The target was nucleoid-associated protein A9Q86_08975 from Flavobacteriales, or possibly one domain of it. Its site combined a strand running from Val29 to Met33 with helical surfaces around Arg25 and from Arg80 to Val92. The binder was a nanobody of 125 residues, numbered sequentially rather than by an antibody scheme.

Target sequence: MFGDMMGMMGKLKETQKKVEATKERLHNVLIDMNSHDEKVKVTITANRTLKSITIDDELLQDKDMLEDYLILTINKAIARATTVHETEVSAVAKEGMPNIPGMDMFK

Starting nanobody: EVQLQASGGGFVQPGGSLRLSCAASGYISVFEYMGWFRQAPGKEREFVSAISLGGDGTTYYADSVKGRFTISRDNSKNTVYLQMNSLRAEDTATYYCAPGFAFLFFAFGGASGYWGQGTQVTVSS

The predicted pose of the binder on its target:
Amino acid sequence: MFGDMMGMMGKLKETQKKVEATKERLHNVLIDMNSHDEKVKVTITANRTLKSITIDDELLQDKDMLEDYLILTINKAIARATTVHETEVSAVAKEGMPNIPGMDMFK
Amino acid sequence: EVQLQASGGGFVQPGGSLRLSCAASGYISVFEYMGWFRQAPGKEREFVSAISLGGDGTTYYADSVKGRFTISRDNSKNTVYLQMNSLRAEDTATYYCAPGFAFLFFAFGGASGYWGQGTQVTVSS
């Protein structure tokens, strides 16, 4: 019992370090998402931080169209970054999680 | 069974360009990504760039190479390219291409850790 608890605590700490290392590496992964005609280009990190937006000058002539392009393209970028982030972080967390009875109650 | 061959490395001066190729034989279509990783002596292997093999061909870049490197693929071939421009001394490394499924790709180079032979890129004056 006591030895199992100390071993579990050690594995939990190691998993937390791997998860934090994964989040740090994902911050440096840039995702390019464009509108269908590439008139709006968005770059976002896999941790969902926007890095840049590039807008074709043609869109500056129509404010309503520009706003629609931005909403659609940014939402696509956020969705892709969310998928990457959840997939990578969850896999690391599950890989390192001890398989100890009752552990599910702490999640 | 998948065999990956990275090529195109060489010696180049700072500011120069190189184009790397990753040719795959076998079942590359079963993977979600194809990407490039690099490792310099005494350093951890790090992500460089990737491209989605299905769907819209979304591209991914490490912050350190964004704007200088361009990943592309030939849809008719099992080949992915990395155009490296404005090369710097810190780009010196062995470059590896690797396929990947959707999980553990960007942080660790795919769940399996599958790596082919690398190609050496050396940037020096």
């Amino acid at each position: 019992m006591f030895g199992d608890m100390m071993g579990m605590m050690g594995k939990l700490k190691e998993t937390q370090k791997k998860v934090e290392a994964t989040k740090e590496r994902l911050h440096n992964v840039l995702i390019d998402m464009n509108s269908h005609d590439e008139k709006v280009k968005v770059t976002i990190t896999a941790n969902r931080t926007l890095k840049s937006i590039t807008i074709d000058d043609e869109l500056l002539q129509d404010k309503d169209m520009l706003e629609d392009y931005l909403i659609l393209t940014i939402n696509k970028a956020i969705a892709r970054a969310t998928t990457v982030h959840e997939t990578e972080v969850s896999a690391v967390a599950k890989e390192g999680m001890p398989n100890i009875p009752g552990m599910d109650m702490f999640k | 069974e998948v065999q990956l061959q990275a090529s195109g490395g060489g010696f180049v001066q700072p500011g120069g360009s190189l184009r790397l190729s990753c040719a795959a034989s076998g079942y590359i279509s079963v993977f979600e990504y194809m990407g490039w990783f690099r490792q310099a002596p005494g350093k951890e292997r790090e992500f460089v760039s990737a491209i989605s093999l299905g769907g819209d061909g979304t591209t991914y870049y490490a912050d350190s190479v964004k704007g200088r490197f361009t990943i592309s693929r030939d849809n008719s071939k099992n080949t992915v390219y990395l155009q490296m421009n404005s090369l710097r001394a810190e780009d010196t490394a062995t470059y590896y291409c690797a396929p990947g499924f959707a999980f553990l790709f960007f942080a660790f180079g795919g769940a399996s850790g599958y790596w082919g032979q690398g190609t050496q890129v050396t940037v020096s004056s």

At the start, nanobody Thr59, Tyr61 and Asp63 formed backbone hydrogen bonds with target Asp32, Leu30 and Asn28, respectively. Nanobody Asp56, Thr58 and Tyr60 gathered around target Arg80, while CDR3 directed backbone hydrogen bonds to target Glu88. All structures and outcomes here were computed, and none has been checked by experiment. Every replacement was made in the nanobody and judged against the current lead.

## Trial 1: positions 105 and 106

With p.Phe105Trp/p.Phe106Met in CDR3, predicted binding was improved. Trp105 kept the backbone hydrogen bond to target Glu88, packed against target Ala91, Val92 and Glu95, and hydrogen-bonded to Glu95. Met106 gave up the old phenylalanine's contacts with target Val29, Val84 and Glu88, while nanobody Phe108 came to rest on target Arg25. The broad indole, with its hydrogen-bond donor, plausibly suited this partly polar surface, although neither replacement was isolated. Both were carried forward.

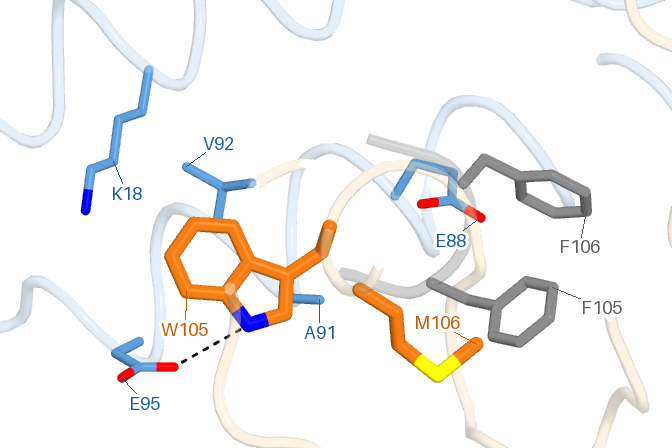
The p.Phe105Trp/p.Phe106Met replacements near target Glu88, Ala91, Val92 and Glu95, with the old binder laid onto the new pose, old side chains gray, new ones orange and target residues blue. Only one of the repeated predictions is pictured each time, with dashes for its possible hydrogen bonds; the text counts only contacts that most of the models share.

## Trial 2: positions 107 and 108

The CDR3 pair p.Ala107Asn/p.Phe108Arg gave a much poorer predicted binder, with no dependable pose. In the current lead, Ala107 had no stable contact and Phe108 lay against target Arg25. Placing one arginine beside another may have been repulsive, but Asn107 could also have contributed.

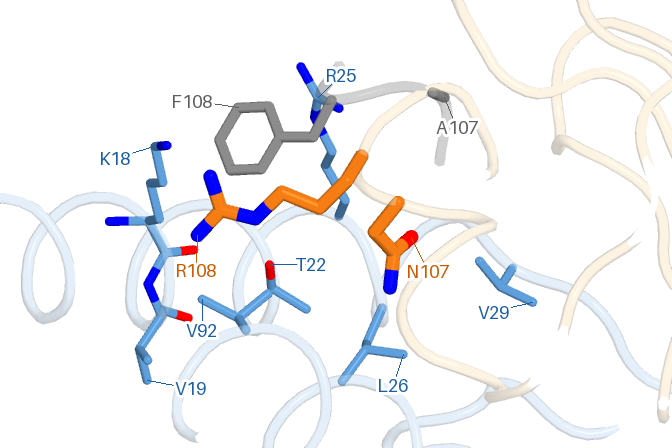
The p.Ala107Asn/p.Phe108Arg variant on the earlier pose, near target Thr22, Arg25 and Leu26.

## Trial 3: positions 56 and 104

Predicted affinity was far lower for p.Asp56Ala/p.Leu104His, and its placement was uncertain. Asp56 in CDR2 had formed a salt bridge with target Arg80, and Leu104 in CDR3 had by now settled among target Arg25, Leu26, Val29 and Glu88. Alanine removed the charge and histidine brought polarity to a largely hydrophobic contact, so either could have been responsible.

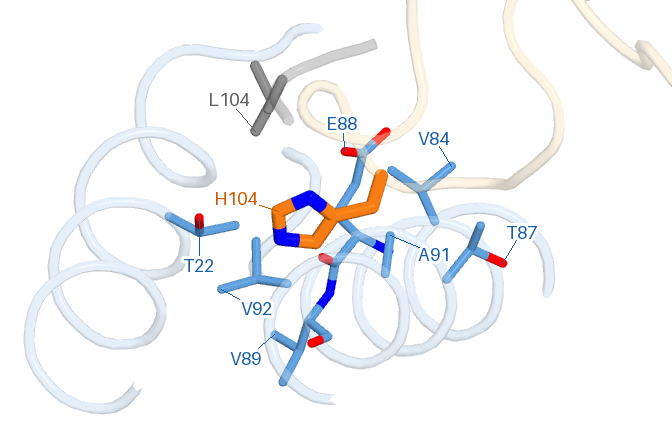
The p.Leu104His replacement on the earlier pose, near target Thr22, Val84 and Glu88.

## Trial 4: positions 33 and 56

The p.Tyr33Phe/p.Asp56Gln variant came out well behind in the prediction. Neutral Gln56 traded the salt bridge to target Arg80 for glancing contacts with target Asn34, Ser35, His36 and Lys76. In CDR1, Phe33 lost the tyrosine's faint touch on target Val84. Nanobody Thr59 gained a hydrogen bond to target Asp32, to no net benefit. The missing salt bridge was a plausible cause, though not an isolated one.

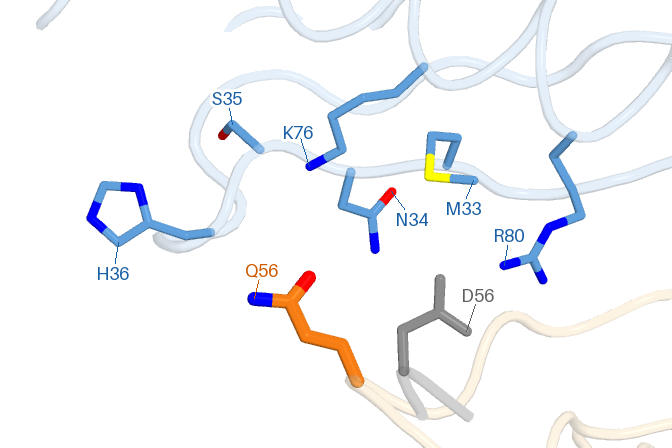
The p.Asp56Gln replacement among target Asn34, Ser35, His36, Lys76 and Arg80.

## Trial 5: positions 59 and 105

Combining p.Thr59Ala/p.Trp105Lys was expected to reduce affinity sharply, and no reliable complex emerged. Thr59 in CDR2 had bonded to target Asp32 through its backbone, which alanine could in principle still do, though it favors strands less. Lysine lacked the flat surface that Trp105 had laid on target Ala91, Val92 and Glu95, perhaps the greater loss.

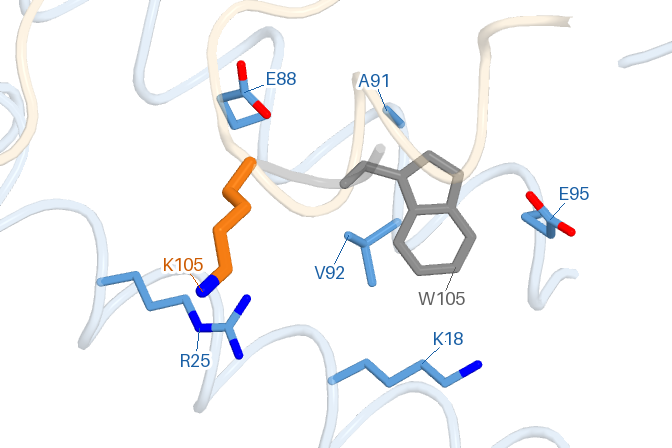
The p.Trp105Lys replacement on the earlier pose, near target Ala91, Val92 and Glu95.

## Trial 6: position 108

The single CDR3 replacement p.Phe108His made a better predicted binder. Histidine still packed on target Arg25 and added a hydrogen bond to it, suggesting that a ring with an acceptor nitrogen suited the arginine. The pose also shifted: nanobody Trp105 exchanged packing on target Glu95 for Gly96, and nanobody Val2 reached target Met105. This variant became the current lead.

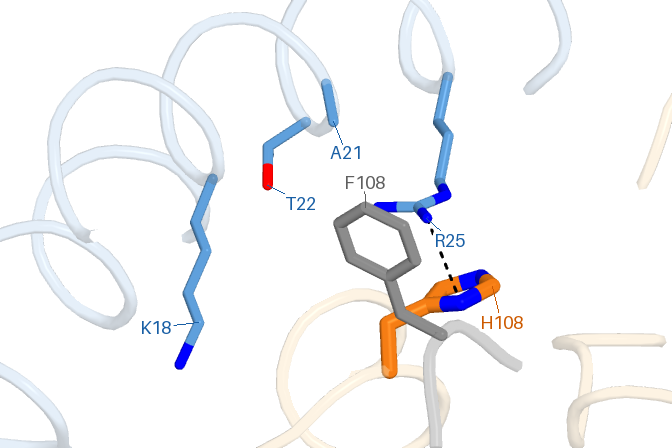
The p.Phe108His replacement beside target Thr22 and Arg25.

## Trial 7: positions 104 and 108

For p.Leu104Tyr/p.His108Thr, predicted binding was greatly reduced. Tyr104 retained the backbone hydrogen bond to target Glu88 but none of the leucine's packing, and the short Thr108 made no lasting contact. Both had thus let go of target Arg25, which probably mattered. In the altered pose, nanobody Val2 and Trp105 also left target Met105 and Gly96, respectively.

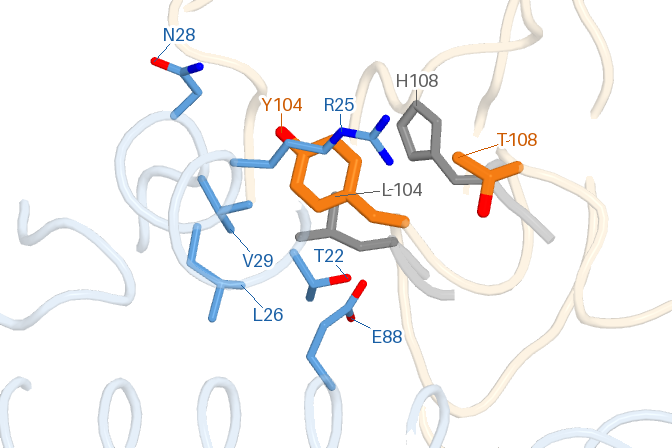
The p.Leu104Tyr/p.His108Thr replacements near target Arg25, Leu26, Val29 and Glu88.

## Trial 8: position 105

On its own, p.Trp105Gly left predicted affinity much lower and the pose unresolved. The indole had covered target Ala91, Val92, Gly96 and Met97. Glycine offered no side chain to bury there and may also have loosened the backbone that bonded to target Glu88.

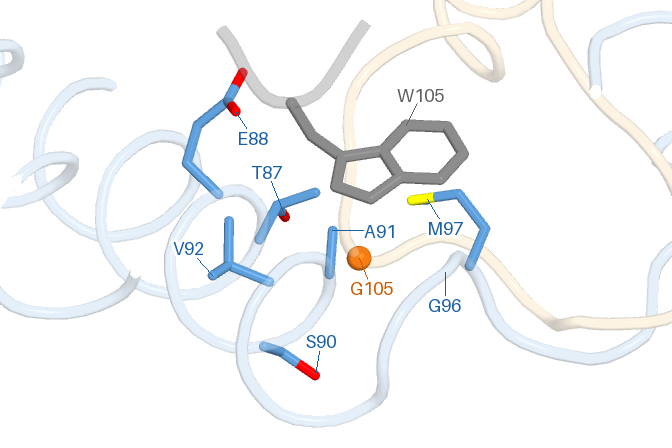
The p.Trp105Gly variant on the earlier pose, near target Ala91, Val92, Gly96 and Met97.

## Trial 9: position 114

Predicted binding was essentially unchanged by p.Tyr114Gln, at the end of CDR3. Glutamine lost the tyrosine's packing on target Met105 and Phe106, and nanobody Val2 also left target Met105. These contacts with the target's C-terminal end therefore seemed to contribute little. The current lead kept Tyr114.

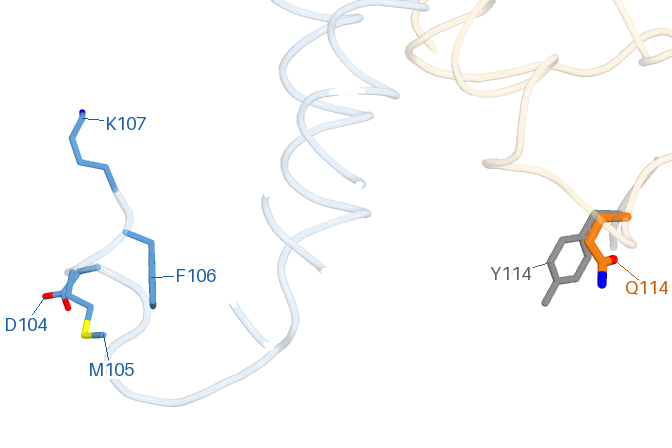
The p.Tyr114Gln replacement beside target Met105 and Phe106.

## Trial 10: position 113

The neighboring p.Gly113Arg fell far behind in the prediction and yielded no trustworthy pose. Gly113 had no persistent target contact, so the contacts did not explain this result. CDR3 may have needed glycine's small size or backbone freedom there.

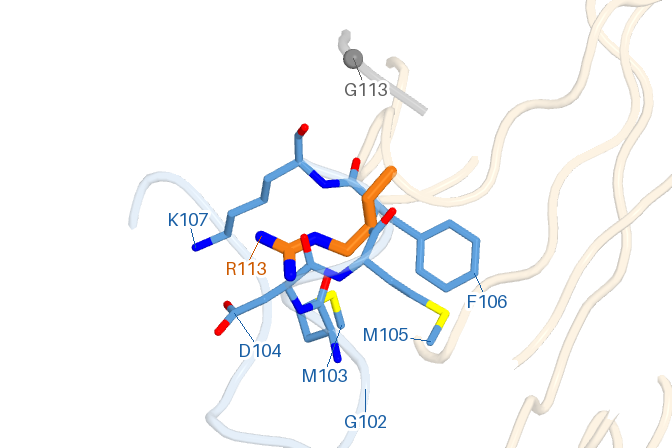
The p.Gly113Arg variant on the earlier pose, near target Met103, Asp104, Met105 and Phe106.

## Trial 11: positions 105 and 111

A much poorer predicted binder resulted from p.Trp105Lys/p.Ala111Gln, which could not be placed with confidence. Lysine again displaced the indole from the target's Ala91 to Met97 patch, and a longer, polar glutamine replaced the CDR3 alanine that had touched target Phe106. Losing the tryptophan could have sufficed, as trial 8 suggested, but the shares were not separated.

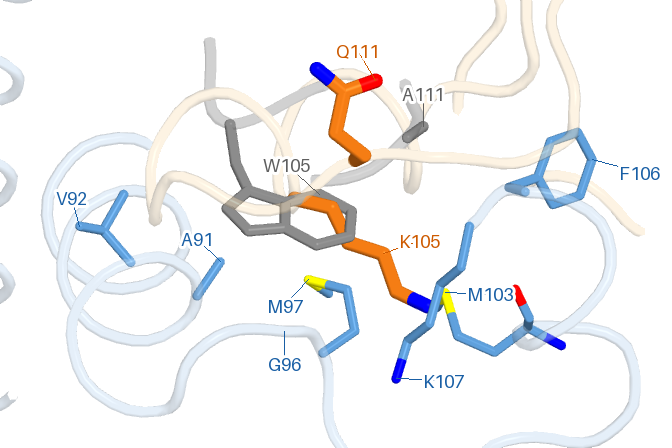
The p.Trp105Lys/p.Ala111Gln variant on the earlier pose, near target Val92, Met97 and Phe106.

## Trial 12: positions 30 and 104

With p.Val30Ile/p.Leu104Met, predicted affinity was markedly lower. Position 30 in CDR1 had no regular target contact before or after. Met104 held on to target Arg25 and Glu88 but lost Leu26 and Val29, hinting that leucine's branched shape fitted better. As the pose moved, nanobody Trp105 gained a hydrogen bond to target Glu95 but slipped off Val92 and Gly96. An indirect effect of Ile30 remained possible.

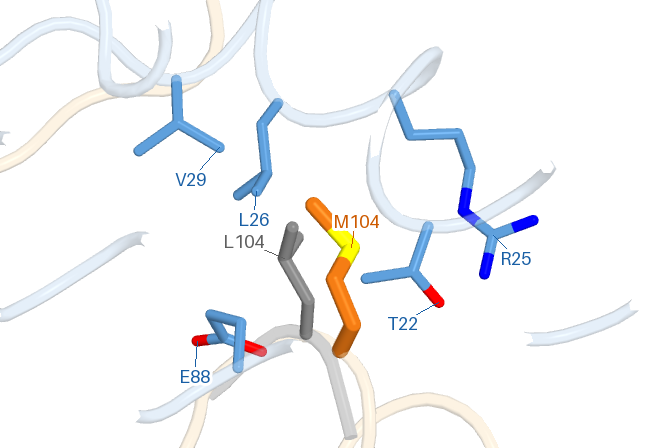
The p.Leu104Met replacement near target Arg25, Leu26, Val29 and Glu88.

## Trial 13: position 102

In CDR3, p.Ala102Arg was expected to reduce affinity severely, and the binding mode became uncertain. Alanine had only brushed target Thr87, Glu88 and Ala91. Despite the nearby acid, there was probably too little room for a long side chain against this helix.

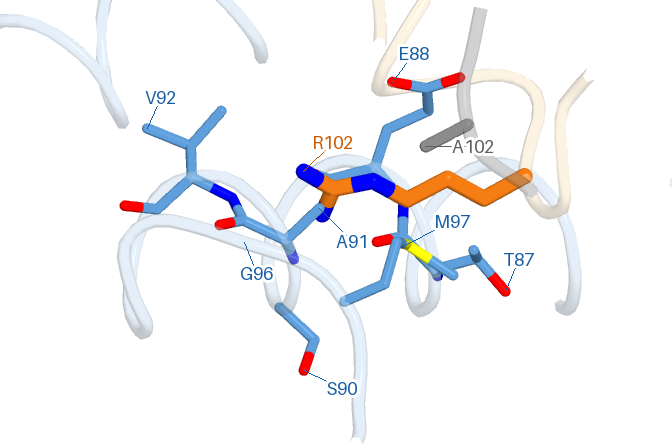
The p.Ala102Arg variant on the earlier pose, near target Thr87, Glu88 and Ala91.

## Trial 14: positions 33 and 52

Predicted binding was strongly reduced by p.Tyr33Phe/p.Ser52Lys, with no convincing pose. Tyr33 had grazed target Val84, and Ser52 in CDR2 had grazed target Arg80. Lysine may have crowded or repelled that arginine. However, Phe33 was also present in trial 4, so the missing hydroxyl could have mattered in both.

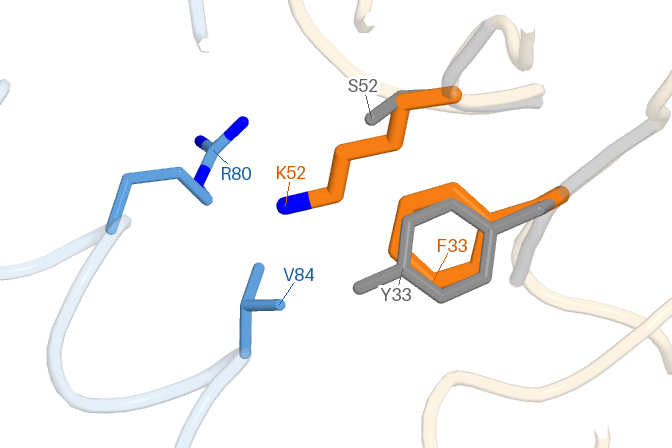
The p.Tyr33Phe/p.Ser52Lys variant on the earlier pose, near target Arg80 and Val84.

## Trial 15: positions 58 and 108

The p.Thr58Ile/p.His108Phe variant came out about level in the prediction. Ile58 in CDR2 gave up a hydrogen bond to target Arg80 but packed on both Arg80 and Met33. Phe108 likewise lost its hydrogen bond to target Arg25 while packing on Arg25 and Thr22. The pose shifted, returning nanobody Trp105 from target Gly96 to Glu95. Added packing may have offset the lost polar contacts, and the current lead stayed in place.

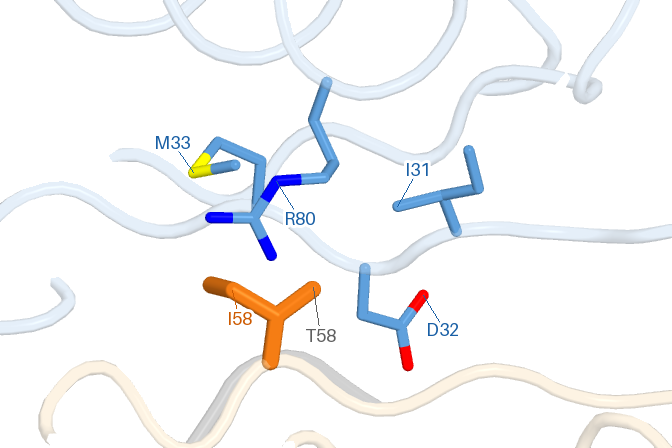
The p.Thr58Ile replacement near target Ile31, Met33 and Arg80.

## Trial 16: positions 102 and 114

Predicted affinity was much lower with p.Ala102Tyr/p.Tyr114Glu. Tyr102 packed on target Met103 and Phe106 and hydrogen-bonded to the Met103 backbone, while Glu114 lost the contacts with target Met105 and Phe106. The pose changed, and nanobody Trp105 came off target Val92 and Gly96. Bulk at 102 may have displaced the loop, although the new charge at 114 was not tested separately.

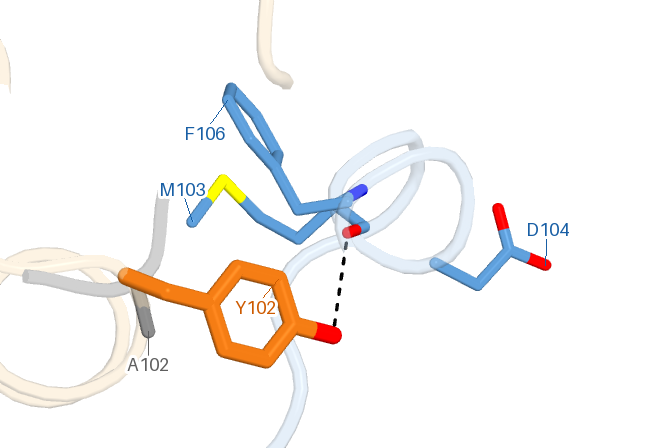
The p.Ala102Tyr replacement near target Met103 and Phe106, with the old binder laid onto the new pose.

## Trial 17: position 33

The lone replacement p.Tyr33Glu produced a far poorer predicted binder without a well-defined pose. The tyrosine's marginal contact with target Val84 hardly explained so large an effect. It may have supported the nanobody's own loops, or a charge may have been unwelcome beside the valine.

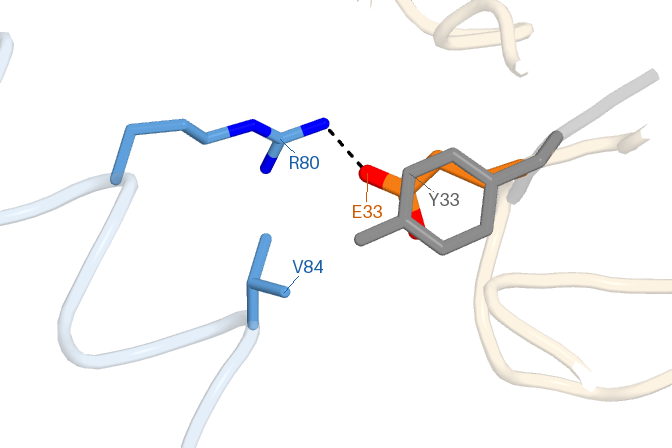
The p.Tyr33Glu replacement near target Arg80 and Val84.

## Trial 18: position 103

With p.Phe103Arg in CDR3, predicted binding was heavily reduced and the pose became unreliable. Phe103 had packed on target Val29 and made a backbone hydrogen bond to target Glu88. Arginine was probably a poor substitute at this hydrophobic contact, even with a glutamate close by.

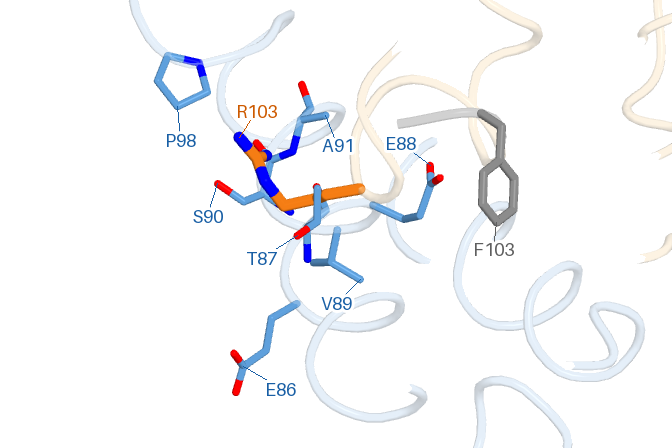
The p.Phe103Arg variant on the earlier pose, near target Thr87, Glu88 and Ala91.

## The final design and the target's preferences

The best design came from trial 6 and carried p.Phe105Trp/p.Phe106Met/p.Phe108His. It was a far better predicted binder than the starting nanobody, with a confidently modelled interface.

Final nanobody: EVQLQASGGGFVQPGGSLRLSCAASGYISVFEYMGWFRQAPGKEREFVSAISLGGDGTTYYADSVKGRFTISRDNSKNTVYLQMNSLRAEDTATYYCAPGFAFLWMAHGGASGYWGQGTQVTVSS

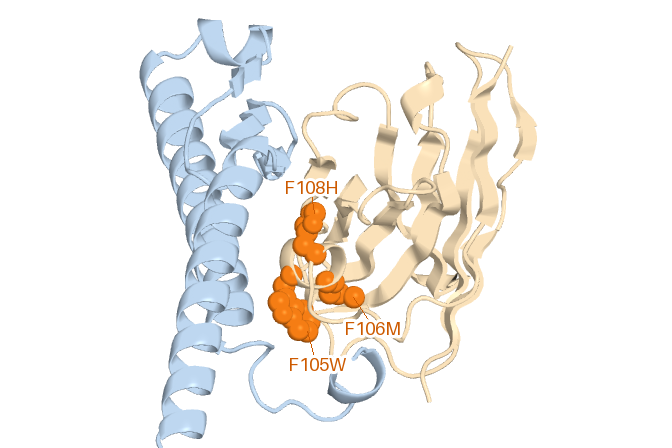
The whole final complex, with the target pale blue, the binder pale orange and side chains that differ from the start as orange spheres.

The predictions favored a CDR3 whose backbone at 103 to 105 hydrogen-bonded to target Glu88, with hydrophobic side chains packed around it. This meant Phe103 on target Val29, branched Leu104 against target Arg25, Leu26 and Val29, and a large aromatic Trp105 over target Ala91 to Met97. At nanobody position 108 they favored a ring against target Arg25, with histidine ahead of phenylalanine when compared alone.

The favored designs also kept the backbone pairing of nanobody Thr59, Tyr61 and Asp63 along target Asn28 to Asp32, and the salt bridge from nanobody Lys66 to target Asp32. Target Arg80 was met by nanobody Tyr60 and an acidic Asp56, although the support for that acid came only from paired replacements. Isoleucine at nanobody position 58 appeared tolerable, and Tyr114 appeared dispensable.

The predictions argued for keeping nanobody Ala102 and Gly113 small and retaining Tyr33, however few contacts they made. They argued against trading the CDR3 hydrophobic residues for charged ones, and against new contacts with the target's C-terminal end that came at the expense of Trp105 packing. Every variant that introduced lysine or arginine came out far behind in the prediction, even near the target's glutamates.